# Fitting an antibody Fv to an S1 domain protein

The target is an RNA binding S1 domain protein from Actinomycetes: MPHQDGAHSAWDLFVAGHEVGDVLIAPVTKAVPVGVFVRLSKTIEGLVHQDSLSGAPDVGDLLRVRIDEIDRTRRRVRLSAS

The starting antibody Fv is: VH: DVQLQESGPSLVKPSQTLSLTCSVTGDSISSDIWSWIRKFPGNRLEYMGYVSNSGDTGYNPSLKSRISITRDTSKNQYYLDLNSVTTEDTATYYCANLSPRYWGQGTLVTVSA VL: DIVLTQSPATLSVTPGNSVSLSCRASQSIDTLLHWYQQKSHESPRLLIKAATTRLSGIPSRFSGSGSGTDFTLSINSVETEDFGMYFCQQISDGTFTFGGGTKLEIK

The predicted pose of the binder on its target:
């Protein structure tokens, strides 16, 4: 097992500990026209598309989100609010 | 307007389970996420955990082995059970929504032999 | 775990003067910090969300600043109804930790 590379990055830790369908409570970090970004871990953010939002959440609002997709190539997480 | 009211015993003996009820009026508990927060003597606040609009829970890791938060949507109530209490669990217990915009008045629970 | 340290523990002020309350996080939490006020015999009230955003109905004399690890709540021209406890809370991780509080009291 390579000690220093894959298992220690924030991205690698996130994907090792989560899967599509997981539910989290996450704070909004940025509002953009297509939705909001939320903090999933110290350095990992995901996008919640506006289609799943019932209002206009603002930075610091806490959302219940479900992981819809983990894009390992682009290192992006897509979520829906519920 | 949404209102929250805590109810339960004011005195609990060590090693017993502390059980509290939050009664919510003015909104359905299925439309929000609901928390328990406590304030110790000396004015320290502790977030205890939540129950979500679909019934999922999240707990403070320091309490995880002893805490249970449940709900009854037909009664529009949610509950706190804290097992194996000690005198260090003496606090004012608040129910609140997650944001939080709405708080109960708080109920003092003393743990004493 | 994220520890929030509030200082000072007690701050005595004459009404009309301005004050600043400090909250320091043990690791970066970006702007993911809330400020609460709790007056005697009342429940806590959220004043400032996300370090700087004042909630509707909160007087403009309250303001928040900071990011990363160092945060400040400022009260310009303290009024008698402002005395009480002030708490910071981090929302960066799921423990939602509170600071130890600052008591604002009349000098």
């Amino acid at each position: 097992m390579p000690h220093q590379d894959g298992a220690h990055s924030a991205w690698d830790l996130f994907v090792a500990g989560h899967e599509v369908g997981d539910v989290l409570i996450a704070p909004v970090t940025k509002a953009v026209p297509v939705g909001v970004f939320v903090r999933l871990s110290k350095t990992i953010e995901g996008l919640v598309h506006q289609d799943s939002l019932s209002g206009a959440p603002d930075v610091g609002d806490l959302l219940r989100v479900r992981i819809d997709e983990i894009d390992r190539t682009r290192r992006r997480v897509r979520l829906s609010a519920s | 307007d949404v209102q929250l009211q805590e109810s339960g015993p004011s005195l609990v003996k060590p090693s017993q389970t502390l059980s509290l009820t939050c009664s919510v009026t003015g909104d359905s508990i299925s439309s929000d996420i609901w928390s328990w927060i406590r304030k110790f003597p000396g004015n320290r606040l502790e977030y205890m955990g939540y129950v979500s609009n679909s019934g999922d829970t999240g707990y403070n890791p320091s309490l995880k082995s002893r805490i249970s938060i449940t709900r009854d949507t037909s009664k529009n109530q949610y509950y706190l059970d804290l097992n194996s209490v000690t005198t260090e669990d003496t606090a004012t217990y608040y129910c609140a929504n997650l944001s939080p915009r709405y708080w109960g008045q708080g109920t003092l629970v003393t743990v004493s032999a | 775990d994220i520890v929030l340290t509030q200082s000072p523990a007690t701050l005595s002020v004459t009404p009309g003067n301005s004050v600043s309350l400090s909250c320091r996080a043990s690791q970066s939490i970006d702007t993911l910090l809330h400020w609460y006020q709790q007056k005697s015999h009342e429940s806590p009230r959220l004043l400032i969300k996300a370090a700087t955003t004042r909630l509707s109905g909160i007087p403009s004399r309250f303001s928040g600043s900071g990011s990363g690890t160092d945060f400040t709540l400022s009260i310009n021209s303290v009024e008698t109804e402002d005395f009480g406890m002030y708490f910071c809370q981090q929302i960066s991780d799921g423990t939602f930790t509170f600071g130890g509080g600052t008591k604002l009291e009349i000098k």

The site spans target strand residues Val23, Ile25, Pro27 to Thr29, Arg39, Gly60 to Leu62 and Arg64, plus loop residues Lys42, Asp58, Val59 and Ser82. Antibody residues carry H: (heavy) or L: (light) and are numbered sequentially along each chain; target residues have no prefix. Every structure and outcome here is computed, and none is measured.

## CDR-H2 and the light-chain loops

What does H:Asn53Leu do to the starting design?

Prediction: The mutant ranks far worse. H:Asn53 only grazes Arg64 and Ser82, yet with leucine no reliable binding pose emerges. A hydrophobic side chain may suit this polar spot poorly.

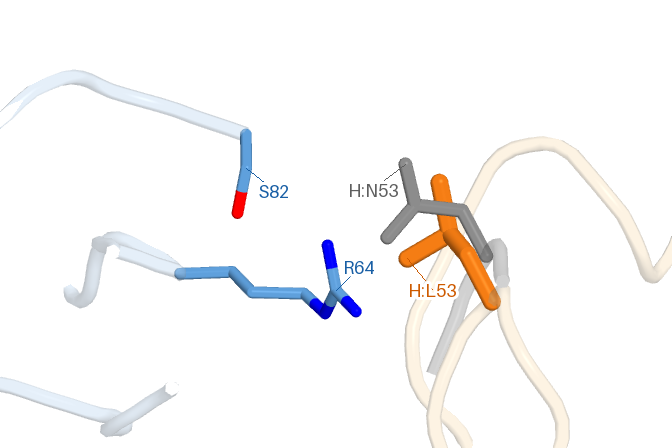
H:Asn53Leu beside Arg64 and Ser82, with the old side chain gray, the new one orange and target residues blue. Throughout, dashed lines are the polar contacts of just the one model drawn; the text counts only contacts that most of the models share.

How does L:Ala50Trp fare in CDR-L2?

Prediction: It is predicted to diminish binding sharply. Alanine rests against Val59, whereas tryptophan leaves the complex uncertain, perhaps because its rings lack room.

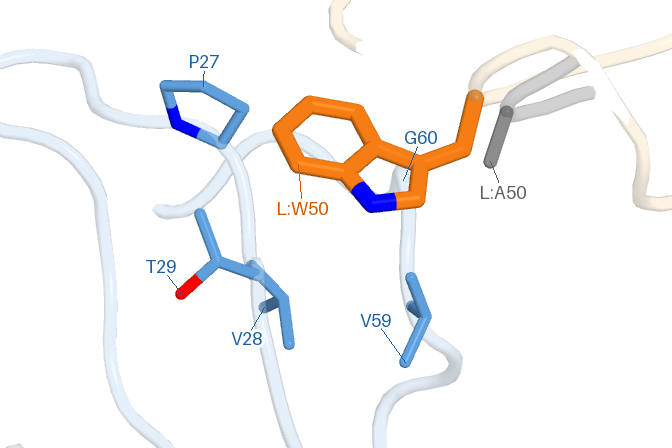
L:Ala50Trp with Pro27, Thr29, Val59 and Gly60.

And L:Ala50Arg?

Prediction: This also ranks far worse. No dependable pose replaces the alanine's fit against Val59. Two chemically different large residues fare alike, suggesting a size limit.

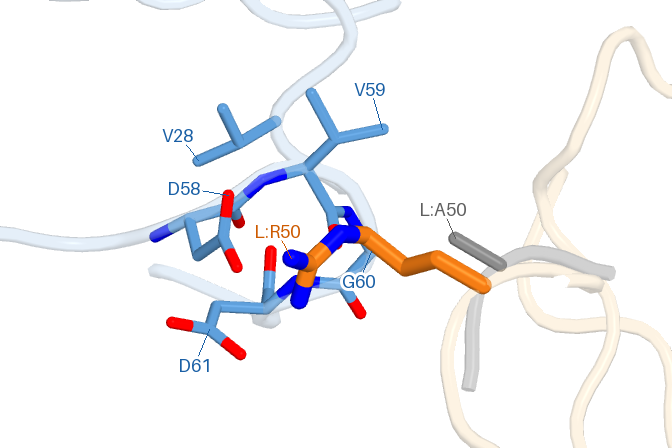
L:Ala50Arg, laid onto the earlier design's pose, near Asp58, Val59 and Asp61.

What follows from L:Leu32Asp in CDR-L1?

Prediction: Modelled binding diminishes greatly. Leucine lies against Pro27 and Arg39, while aspartate yields no convincing pose. A possible charge pair with Arg39 apparently cannot replace that packing.

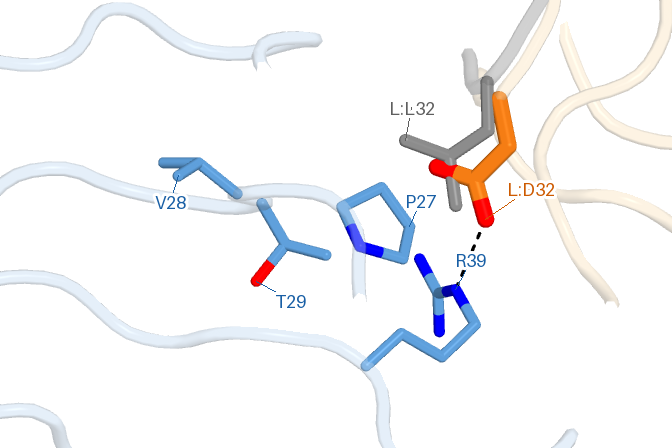
L:Leu32Asp with Pro27, Thr29 and Arg39.

What happens with H:Ser54Ala in CDR-H2?

Prediction: The substitution is predicted to boost binding, and this mutant becomes the current lead. Serine hydrogen-bonds to Arg64, which alanine merely brushes. That bond seems dispensable, but the contacts do not explain the gain.

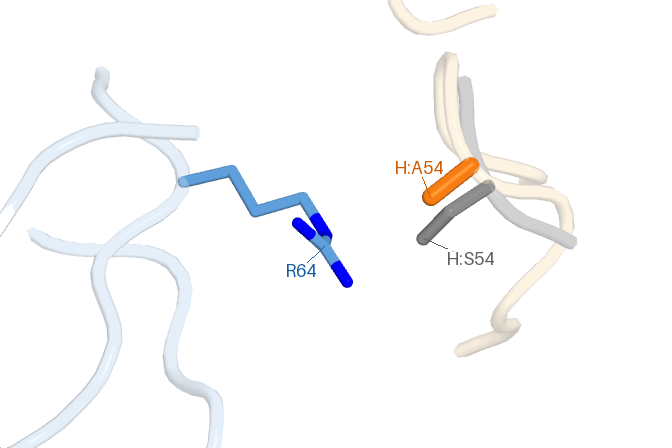
H:Ser54Ala beside Arg64.

## The heavy-chain loops and CDR-L1

How does H:Pro100Arg in CDR-H3 compare with the current lead?

Prediction: It ranks worse. Neither residue keeps a steady hold on the target, although packing appears between H:Ile33 and Ile25 and between L:Lys49 and Asp58. The contacts leave the loss unexplained; proline's rigidity may help shape the loop.

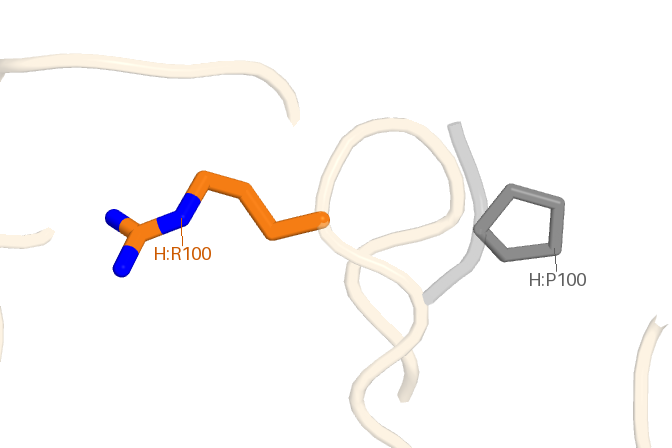
H:Pro100Arg, with the old binder laid onto the new pose and no target residue close enough to draw.

What is the effect of L:Ile29Val in CDR-L1?

Prediction: The ranking is essentially unchanged, and the substitution is not kept. Isoleucine skims Arg39 and the shorter valine makes no lasting contact, so that touch probably matters little.

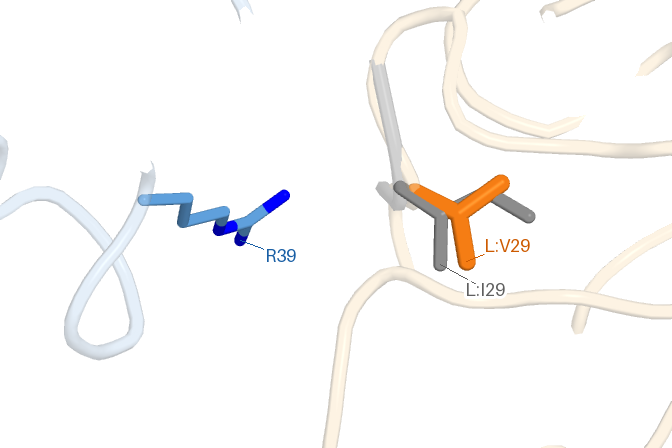
L:Ile29Val near Arg39.

Where does H:Ile33Ala in CDR-H1 land?

Prediction: The mutant ranks worse. Light contacts with Ile25 and Arg64 vanish. Elsewhere H:Ala54 settles against Arg64 and H:Leu98 against Ile25, but L:Asp30 comes near the similarly charged Glu45. Lost bulk or this repulsion could be responsible.

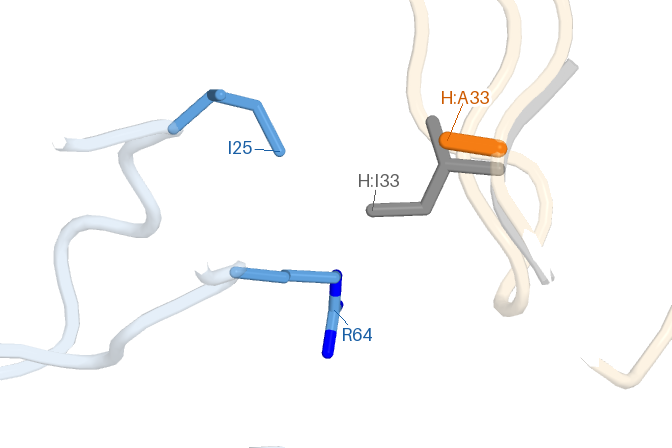
H:Ile33Ala with Ile25 and Arg64.

What about H:Tyr50Val in CDR-H2?

Prediction: Binding is predicted to diminish substantially. Tyrosine lies against Ile25, while valine has no consistent target contact. It is probably too short to cover that hydrophobic side chain.

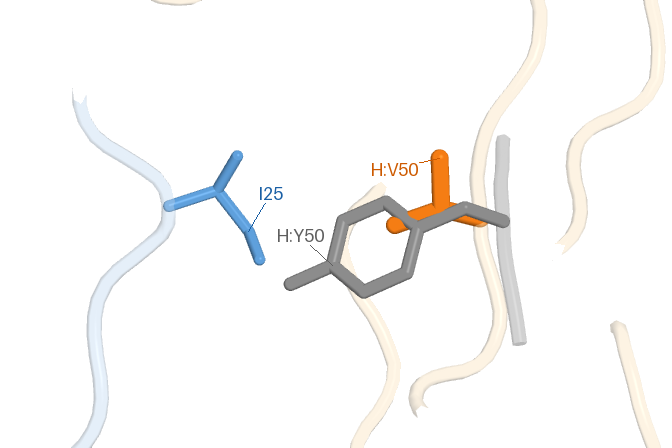
H:Tyr50Val beside Ile25.

## Around Arg39, Ser82 and Pro27

What does L:Ser92Glu do in CDR-L3?

Prediction: It ranks better and joins H:Ser54Ala in the current lead. Serine's hydrogen bond to Arg39 gives way to a salt bridge and packing against the same residue. Glutamate's length and negative charge plausibly both suit the arginine. H:Leu98 also gains contact with Ile25, and L:Ile91 with Pro27.

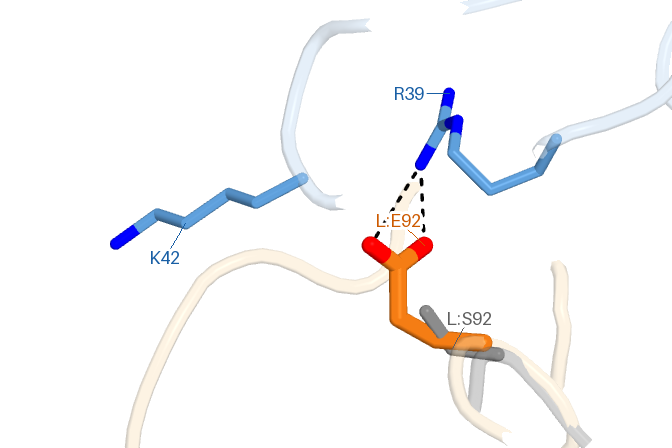
L:Ser92Glu with Arg39 and Lys42.

How does H:Asn53Asp fare in CDR-H2?

Prediction: This mutant ranks far worse. In the current lead, asparagine hydrogen-bonds to the Ser82 backbone; aspartate only grazes Ser82 and Arg64. Like leucine, it lacks a side-chain hydrogen-bond donor, so the neutral amide may be what counts.

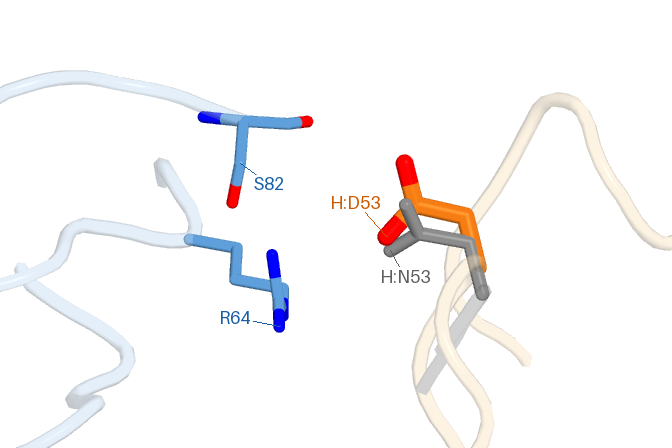
H:Asn53Asp with Arg64 and Ser82.

What comes of L:Leu32Val?

Prediction: Expected binding falls steeply. Leucine now contacts Pro27, Thr29 and Arg39, and the valine mutant cannot be placed with confidence. Hydrophobic character without leucine's reach seems insufficient.

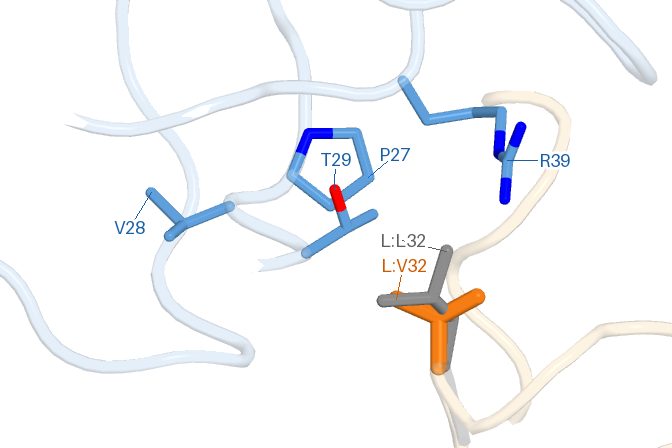
L:Leu32Val with Pro27, Thr29 and Arg39.

How does the design respond to L:Ile91Phe in CDR-L3?

Prediction: It ranks worse. Phenylalanine keeps isoleucine's contacts with Pro27 and Leu62 but trades Gly60 for Ile25. L:Gln27 gains a hydrogen bond to Lys42, while H:Ser52 loses one to Arg64 and L:Leu32 stops packing against Thr29 and Arg39. The ring may nudge the partners out of their earlier fit.

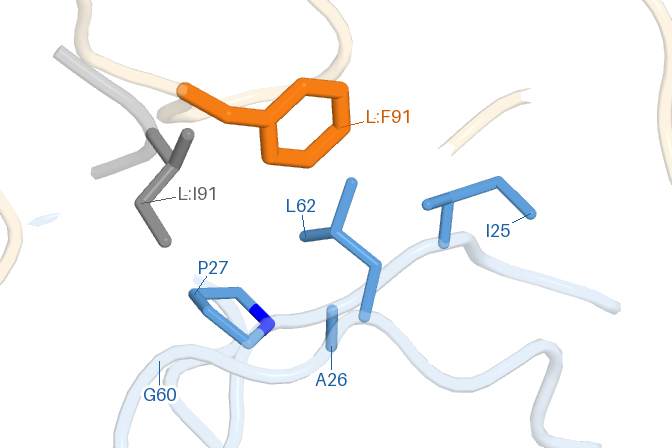
L:Ile91Phe with Ile25, Pro27, Gly60 and Leu62.

And L:Leu32Tyr?

Prediction: The substitution is predicted to diminish binding greatly. Leucine's contacts with Pro27, Thr29 and Arg39 give way to an uncertain complex. With aspartate and valine also disfavored, this position appears to need both leucine's shape and its nonpolar surface.

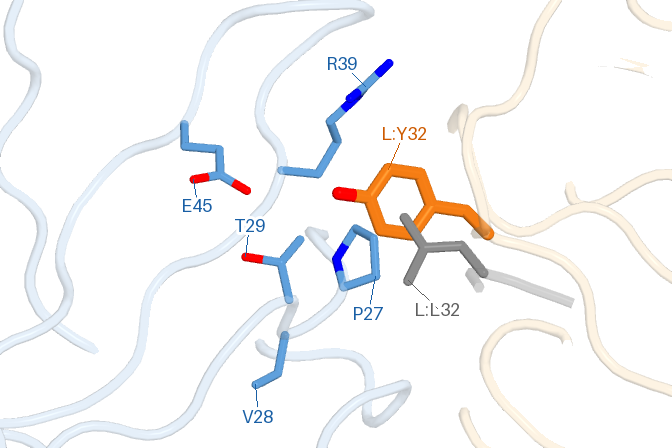
L:Leu32Tyr with Pro27, Thr29, Arg39 and Glu45.

## The strand from Gly60 to Arg64

What does H:Asp56Arg do in CDR-H2?

Prediction: The mutant ranks far worse. Aspartate forms a salt bridge with Arg64, and arginine gives no trustworthy pose. Reversing the charge likely turns attraction into repulsion.

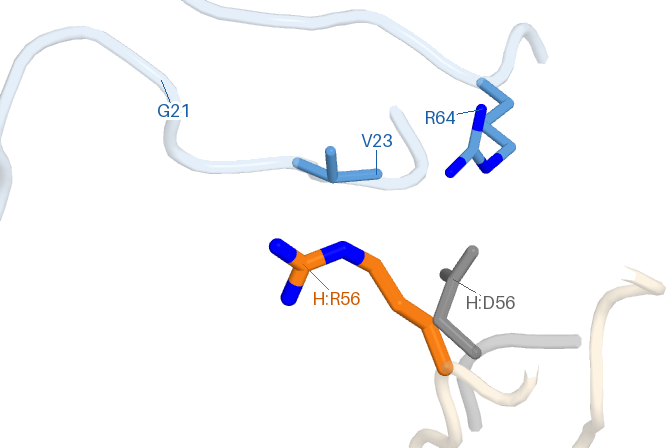
H:Asp56Arg, laid onto the earlier design's pose, near Gly21, Val23 and Arg64.

What does H:Ser99Asn do in CDR-H3?

Prediction: It is predicted to boost binding and is kept. Serine has no steady target contact, whereas asparagine nestles against Asp61 and Leu62 and hydrogen-bonds to the Leu62 backbone. The longer amide side chain seems to reach a partner that serine cannot.

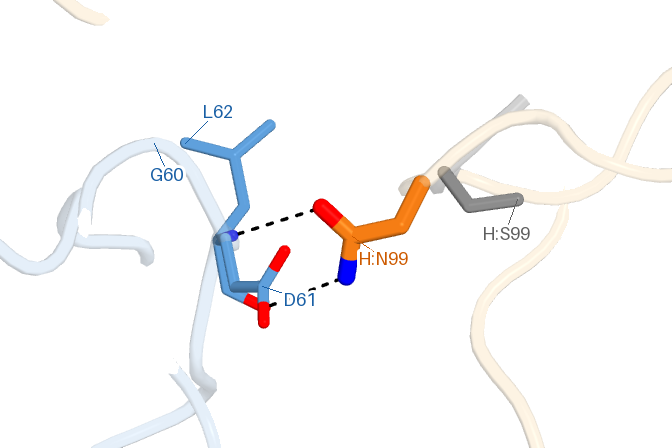
H:Ser99Asn with Gly60, Asp61 and Leu62.

## The whole interface

The best design combines H:Ser54Ala, L:Ser92Glu and H:Ser99Asn. It ranks far better than the start, and its interface is predicted with confidence.

Its sequence is: VH: DVQLQESGPSLVKPSQTLSLTCSVTGDSISSDIWSWIRKFPGNRLEYMGYVSNAGDTGYNPSLKSRISITRDTSKNQYYLDLNSVTTEDTATYYCANLNPRYWGQGTLVTVSA VL: DIVLTQSPATLSVTPGNSVSLSCRASQSIDTLLHWYQQKSHESPRLLIKAATTRLSGIPSRFSGSGSGTDFTLSINSVETEDFGMYFCQQIEDGTFTFGGGTKLEIK

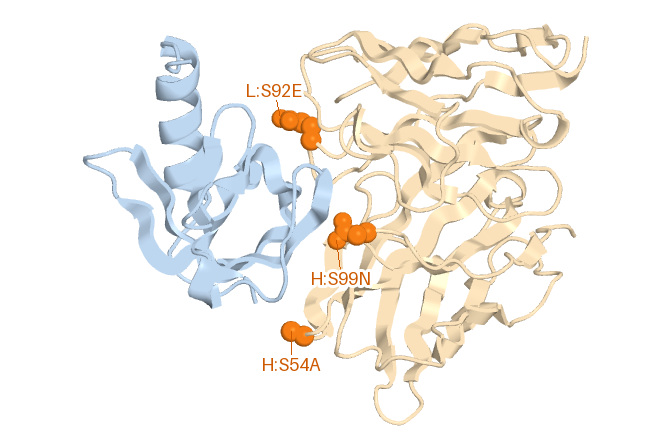
The final complex, with the target pale blue, the binder pale orange and side chains that differ from the start as orange spheres.

The predictions favor a closely fitted, largely nonpolar center. H:Tyr50 and H:Leu98 cover Ile25, H:Leu98 and L:Phe96 meet Leu62, L:Leu32 and L:Ile91 lie against Pro27, and a small L:Ala50 sits on Val59.

Around it, they favor complementary charges: acidic L:Asp30 and L:Glu92 at Arg39, acidic H:Asp56 at Arg64, and basic L:Lys49 at Asp58 and Asp61. The neutral amides H:Asn53 and H:Asn99 bond to the target backbone, and H:Ile33, H:Ala54 and H:Pro100 outrank the alternatives tried. The roles of H:Leu98, L:Phe96, L:Asp30 and L:Lys49 rest on modelled contacts alone, since none is varied.

The predictions argue against enlarging L:Ala50 or L:Ile91, shrinking H:Tyr50 or H:Ile33, replacing L:Leu32 or H:Asn53, and putting a positive charge in place of H:Asp56.